Scientist: Which surface of this bacterial short-chain dehydrogenase does the minibinder cover?

The target is MGRLANKYAVITGATGGVGRAACRLFCAEGASVVGVDIRGDAGAQLESELTGEGHDFEFRTVDVSSEDQVNDLAATVAGRRSVDIVYNNAGAILGRGILQSSVEDWDRIHNINSKSVFLMIRAFAPRMTNPGGAIVNTSSAGGAVAIPNMSIYGAAKAGVVMLSRVAAVDLAPGIRVNALVPGLIDTAMPRSFVASLPDEQQDAVLEGMKAQHLVGRLGRPEEVAAAALFLASDEASFVTGSAMFVDGGATVM

The starting binder is EVIVLSVDDANNFVMIMRVLSKMYRALQEAEDEDADEDIEERIEELIEIYDHAHEFFEEFSEEEE

Folding the sequences together gives this model.
Amino acid sequence: MGRLANKYAVITGATGGVGRAACRLFCAEGASVVGVDIRGDAGAQLESELTGEGHDFEFRTVDVSSEDQVNDLAATVAGRRSVDIVYNNAGAILGRGILQSSVEDWDRIHNINSKSVFLMIRAFAPRMTNPGGAIVNTSSAGGAVAIPNMSIYGAAKAGVVMLSRVAAVDLAPGIRVNALVPGLIDTAMPRSFVASLPDEQQDAVLEGMKAQHLVGRLGRPEEVAAAALFLASDEASFVTGSAMFVDGGATVM
Amino acid sequence: EVIVLSVDDANNFVMIMRVLSKMYRALQEAEDEDADEDIEERIEELIEIYDHAHEFFEEFSEEEE
Repeated sequence: MGRLANKYAVITGATGGVGRAACRLFCAEGASVVGVDIRGDAGAQLESELTGEGHDFEFRTVDVSSEDQVNDLAATVAGRRSVDIVYNNAGAILGRGILQSSVEDWDRIHNINSKSVFLMIRAFAPRMTNPGGAIVNTSSAGGAVAIPNMSIYGAAKAGVVMLSRVAAVDLAPGIRVNALVPGLIDTAMPRSFVASLPDEQQDAVLEGMKAQHLVGRLGRPEEVAAAALFLASDEASFVTGSAMFVDGGATVM
Repeated sequence: EVIVLSVDDANNFVMIMRVLSKMYRALQEAEDEDADEDIEERIEELIEIYDHAHEFFEEFSEEEE
């Protein structure tokens, strides 16, 4: 019997590298999973893959920055059975200097990265009535350390950590709430970025990426998913209000 | 310009820019005004890589939708 046997989970950002790994891992550990993302075509492909592998998986196209869509999602999903796990893993980025950023930039980034987490918690927590309810919220190492030209993004992701702490207080004892803080993860985008550089520069940049981590490499999507699995499972029954770094030691240096 | 990426790509973009910034600072600390013009060339190349990264991420974002 798996670590999430008979659990019902909702995972946002489901079509990203970590999101796909988490959907597969949670299903393999015995959960029924609803994957959520705005990218309908990628979601349909993920659904076909996971159901073809025999997993209990369904995909829903939802913009998690929309209050109405989030409320509708919660009513539909929880109308079937009580939800046990919510893994908030959606996000977006803006790289712009603080003096060059507009109020519209602020609103857009916060709507996707921080307000969406609030909307999901508010809609789903009342529908999480079984013992062992768990919420996992994705922050970022960029919300834990200062990085040039990331002021709006960093503020939003740092806000996710504090929102998680307060939600843990407000929803105790029935629901645990924790933040997950990933570092640099080996997906198609870092590989494509390195490949886009002149040949003579590729090795140096790749080695720079690896060297920023005490473990000497980039993380894998499955490693972040494994951390989310632990926090979502009853094994983490004494862990709430916490921020778990999955960054290979990148932020301690 | 707002760069809209998946959560993985957004987090990775931030971490890549941090890597490039640290590499730049390391080269500045190693620079010796009397010793090695190669370091000055390496600094200029890294500035170009940093600028390229912004363009790359803008293009990457546009191709997703």

Colleague: It covers a cleft lined by target residues G16 to V18, N89 to I93, S140 to Y153 and P182 to T187, plus a neighboring helix bearing M189 and F193. The binder's first helix occupies the cleft, and its second lies against that neighboring helix. All structures and binding effects here are computed rather than measured, so they may be mistaken.

Scientist: What do the binder mutations M15I and A53I do?

Colleague: Predicted binding is greatly reduced, and the mutant has no reliable placement. Originally, M15 meets target A141, G183 and L184, while A53 faces target F193. Branched isoleucine may fit poorly at either site.

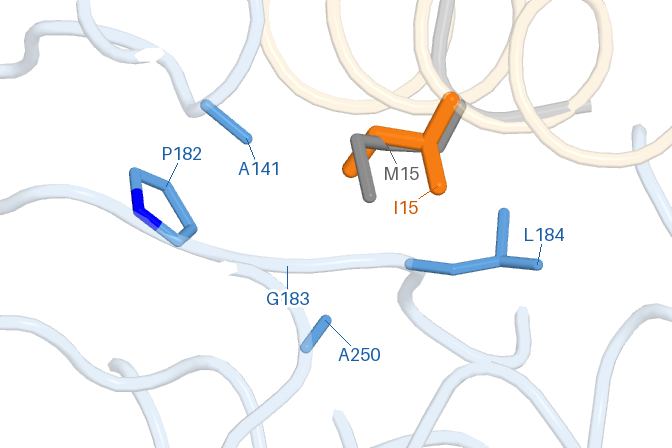
M15I near target A141, G183 and L184, with the old side chain gray, the new one orange and target residues blue. The close-ups each come from a single predicted structure, whose polar contacts are dashed; the text counts only contacts that most of the models share.

Scientist: And V7R with K22P?

Colleague: Computed binding drops sharply, leaving no trustworthy structure. V7 originally touches target N89 to G91, and K22 hydrogen-bonds to target Q212. Either a buried charge or a helix-breaking proline could be responsible.

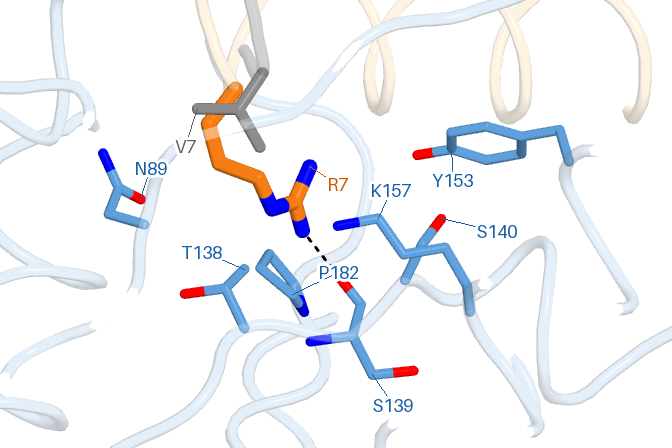
V7R near target N89, Y153 and K157.

Scientist: What about D9F and F56M?

Colleague: Predicted binding is weaker. F9 keeps the aspartate's contact with target M189, whereas M56 loses M189 but retains target S192, F193 and S196. A flexible chain may cover that helix less well than a ring.

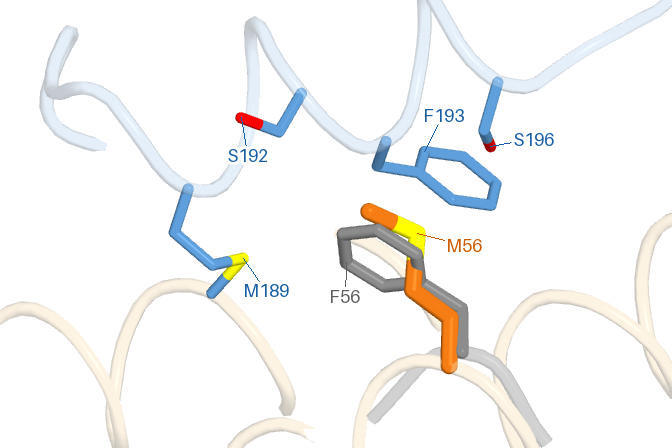
F56M beside target M189, S192, F193 and S196.

Scientist: How do V7G and F60W fare?

Colleague: Predicted binding is improved, making this mutant the incumbent, the design that further mutations build on. G7 trades valine's packing for a backbone hydrogen bond with target G91. On the second helix, the larger W60 reaches beyond target M189 to A188 and S192. Either change could supply the gain.

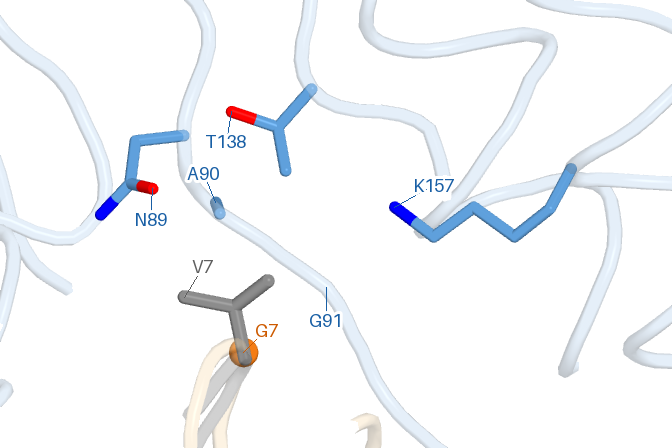
V7G beside target N89, A90 and G91.

Scientist: What follows from V2A and A10M?

Colleague: Computed binding goes down. A2, in the opening loop, loses target L94. M10 extends past target A92 and I93 to G91, Y153 and K157, but binder G7 loses its backbone bond, perhaps because methionine crowds it.

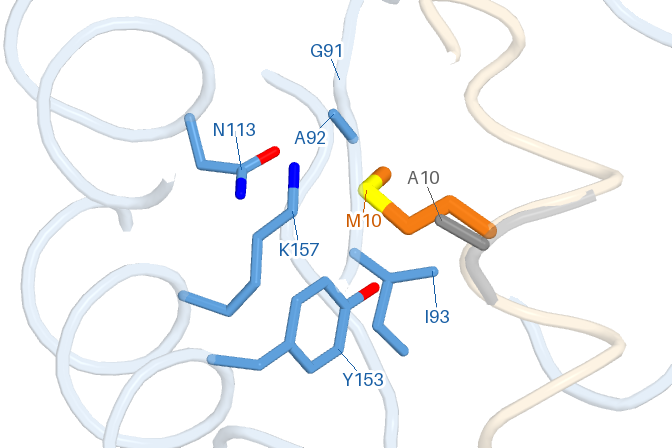
A10M among target G91, I93, Y153 and K157.

Scientist: And A10V with K22A?

Colleague: That mutant is inferior by the score. V10 adds target Y153, yet binder G7 again loses its bond. Position 22 only grazes the target before and after, so I tentatively suspect the valine.

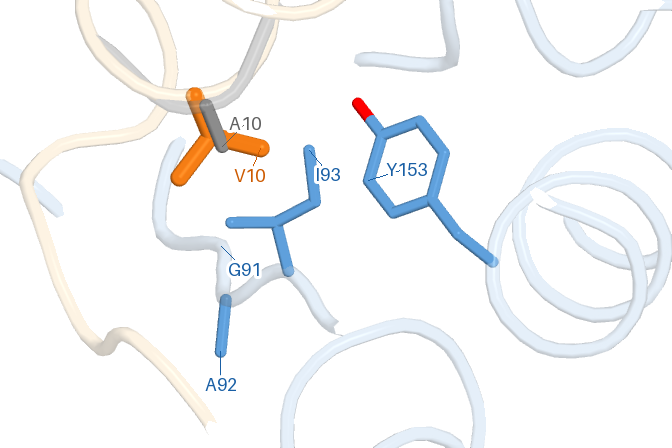
A10V near target A92, I93 and Y153.

Scientist: What happens with N11E and S21P?

Colleague: Predicted binding is far weaker, with no dependable placement. N11 normally hydrogen-bonds to target S140 and the backbone of P182 and G183, while S21 merely brushes target P148. Glutamate cannot donate hydrogen bonds as asparagine does, and proline may distort the first helix.

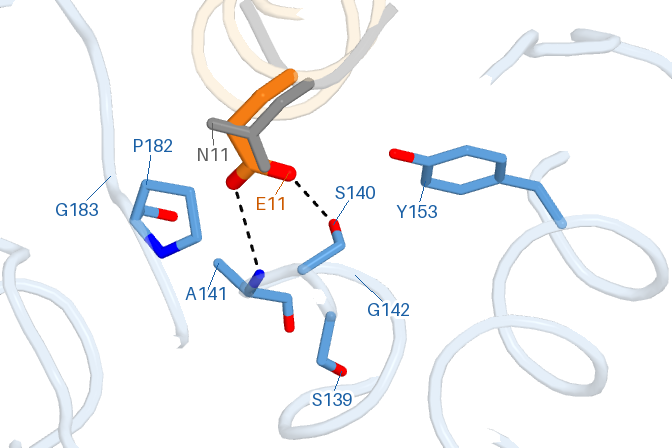
N11E among target S140, P182 and G183.

Scientist: How about E45R and F56Y on the second helix?

Colleague: They reduce predicted binding. Position 45 stays at the fringe of target Q201. Y56 gains a hydrogen bond to the backbone of target S192 but loses M189, possibly a poor trade for hydrophobic contact.

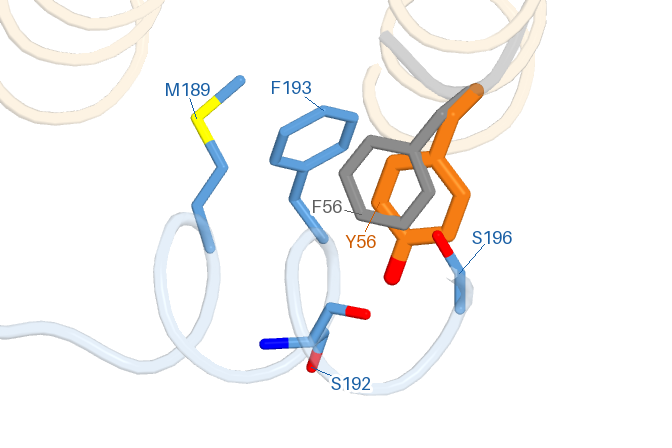
F56Y beside target M189, S192 and F193.

Scientist: And A53G with E64W?

Colleague: Computed binding falls. G53 nearly loses target F193, and W64 replaces a salt bridge to target R39 with simple packing. Both losses could matter, as could glycine's tendency to loosen helices.

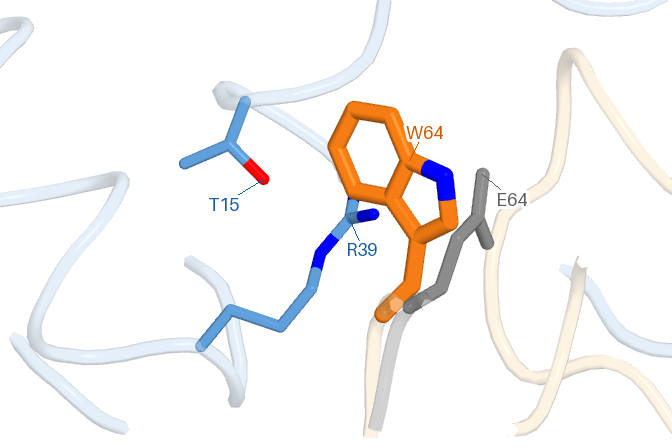
E64W near target T15 and R39.

Scientist: What do V19A and H54Y give?

Colleague: Stronger predicted binding, and a new incumbent. A19 keeps target M209 and Q212 while releasing G208, and neighboring binder L20 gains target V205. Y54 reaches target G95, where histidine had no lasting contact. Closer seating of the first helix or the added ring contact might explain it.

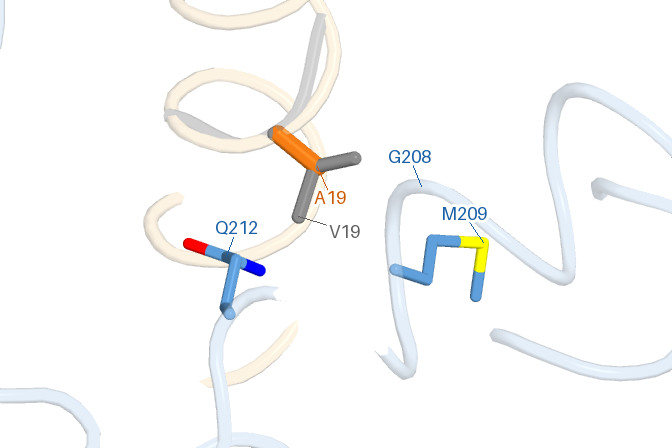
V19A beside target G208, M209 and Q212.

Scientist: What about D8E with A10T?

Colleague: Predicted binding is essentially unchanged, so the incumbent stays. E8 hydrogen-bonds to the backbone of target V18 as well as G17, and T10 adds a hydrogen bond to target Y153. Such bonds may only repay the cost of displacing water.

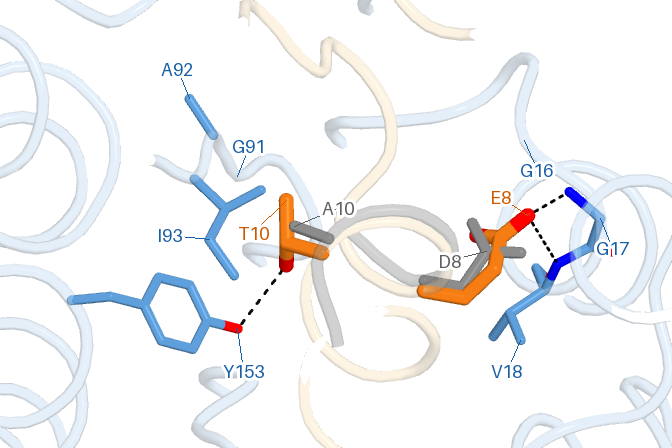
D8E and A10T with target G17, V18, I93 and Y153.

Scientist: And V14M with F56E?

Colleague: By the score, this mutant is inferior. M14 adds target A141 and G142, while binder M15 loses A141. E56 hydrogen-bonds to target S192 but gives up M189, and its charge may suit the nearby target F193 poorly.

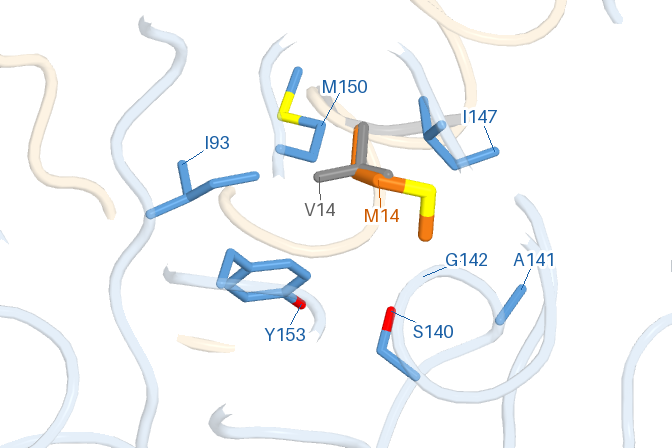
V14M among target A141, G142, I147 and M150.

Scientist: How do V2A and G7M compare?

Colleague: Computed binding holds about level, and neither is kept. A2 loses target R108, while M7 fills space by target N89 to G91, T138 and K157, where glycine makes little contact. Position 7 apparently tolerates a long neutral chain, though opposing effects could cancel.

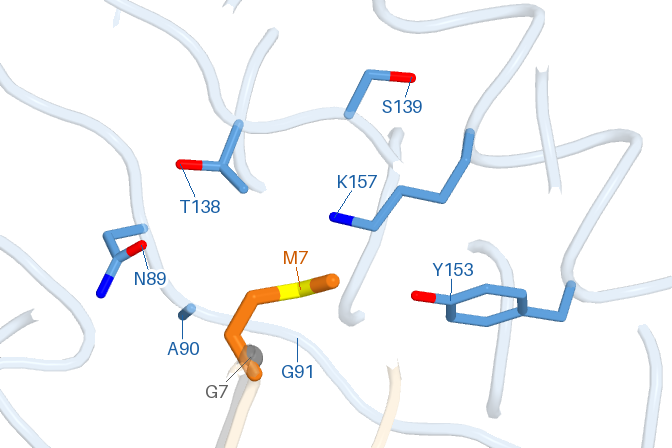
G7M near target N89, T138 and K157.

Scientist: What comes of A10Q and I16Y?

Colleague: Predicted binding is much reduced, and the complex becomes uncertain. In the incumbent, A10 sits against target A92, I93 and Y153, and I16 nestles among target L184, M189, P190, F193 and M209. Either larger, more polar replacement may overfill its site.

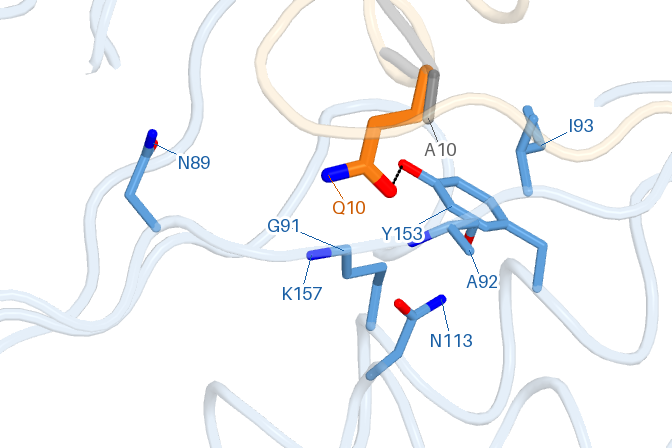
A10Q near target A92, I93 and Y153.

Scientist: And L5I with N12L?

Colleague: Computed binding goes down steeply. On the binder's short strand, I5 loses leucine's contact with target I93. L12 still fits against target L184, I185 and P190, but lacks asparagine's hydrogen bonds to T187 and the I185 backbone. Leaving those polar groups unpaired is plausibly costly.

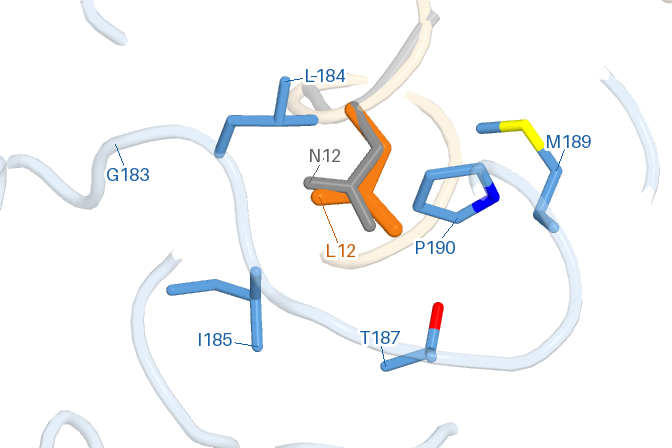
N12L beside target L184, I185, T187 and P190.

Scientist: What about A10T with F57V?

Colleague: Computed binding goes up, and this mutant becomes the incumbent. The small, polar T10 adds target G91 and hydrogen-bonds to Y153, while V57 gives up phenylalanine's contact with target M189. Since A10T brings no net gain alongside D8E, threonine cannot simply take the credit, and the contacts leave the difference unexplained.

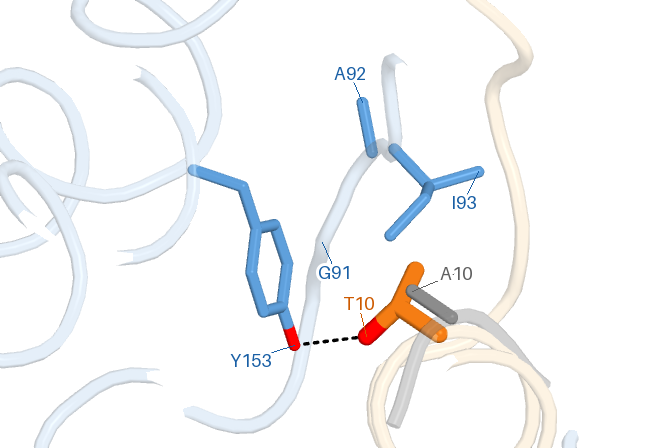
A10T among target G91, A92, I93 and Y153.

Scientist: And E1S with E65R, at the binder's ends?

Colleague: Predicted binding stays about the same, so neither is adopted. Either residue at position 1 only skims target I93, L94 and R96, and position 65 makes no persistent contact.

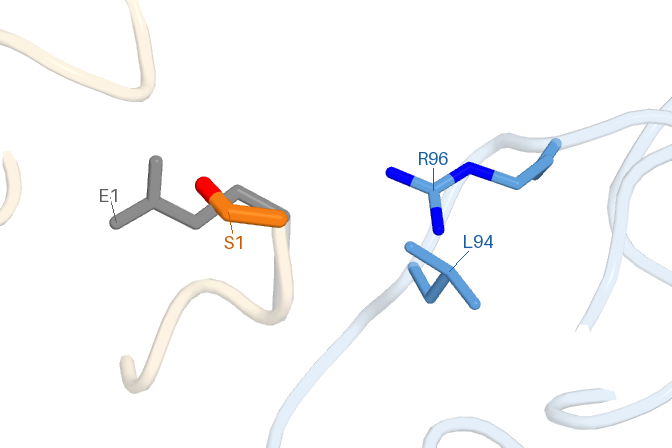
E1S near target L94 and R96.

Scientist: How does E1S do with D8E?

Colleague: Computed binding is effectively unchanged, and the incumbent stands. S1 remains peripheral. E8 adds hydrogen bonds to target N89 and the V18 backbone, but losses elsewhere, including binder I16 against target M189, may offset them.

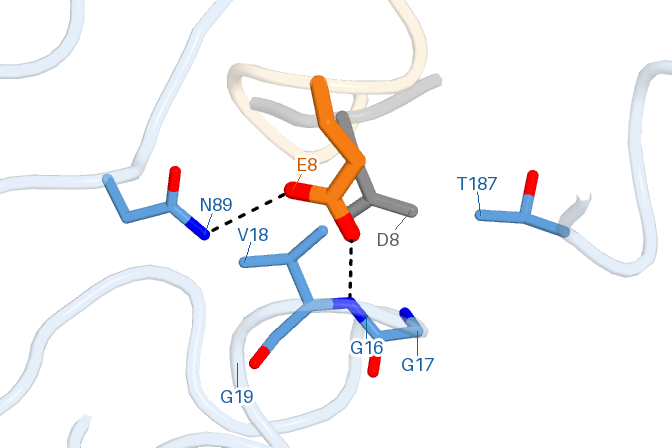
D8E beside target G17, V18 and N89.

Scientist: Which design is best overall?

Colleague: The one carrying V7G, A10T, V19A, H54Y, F57V and F60W, with a confidently modelled interface and far stronger predicted binding than the start.

Its sequence is EVIVLSGDDTNNFVMIMRALSKMYRALQEAEDEDADEDIEERIEELIEIYDHAYEFVEEWSEEEE

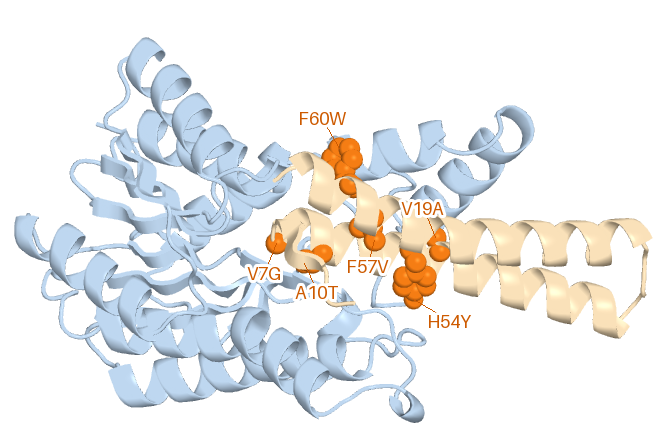
The final complex, with the target pale blue, the binder pale orange and side chains that differ from the start as orange spheres.

Scientist: So what does this target want from a binder?

Colleague: The mutations come in pairs, so individual preferences are inferences. In the cleft, the predictions favor asparagines at binder positions 11 and 12, bonding to target S140, T187 and nearby backbone, followed by hydrophobic V14, M15 and I16. They favor small residues at 10 and 19, and accept glycine or methionine at 7 and either acid at 8.

On the second helix, they favor F56 and W60 over target M189, A53 against target F193, Y54 by target G95, and E64 paired with target R39. They disfavor prolines in the first helix, charges at 7 or 11, bulky replacements at 10 or 16, and trading the asparagines' hydrogen bonds for more packing.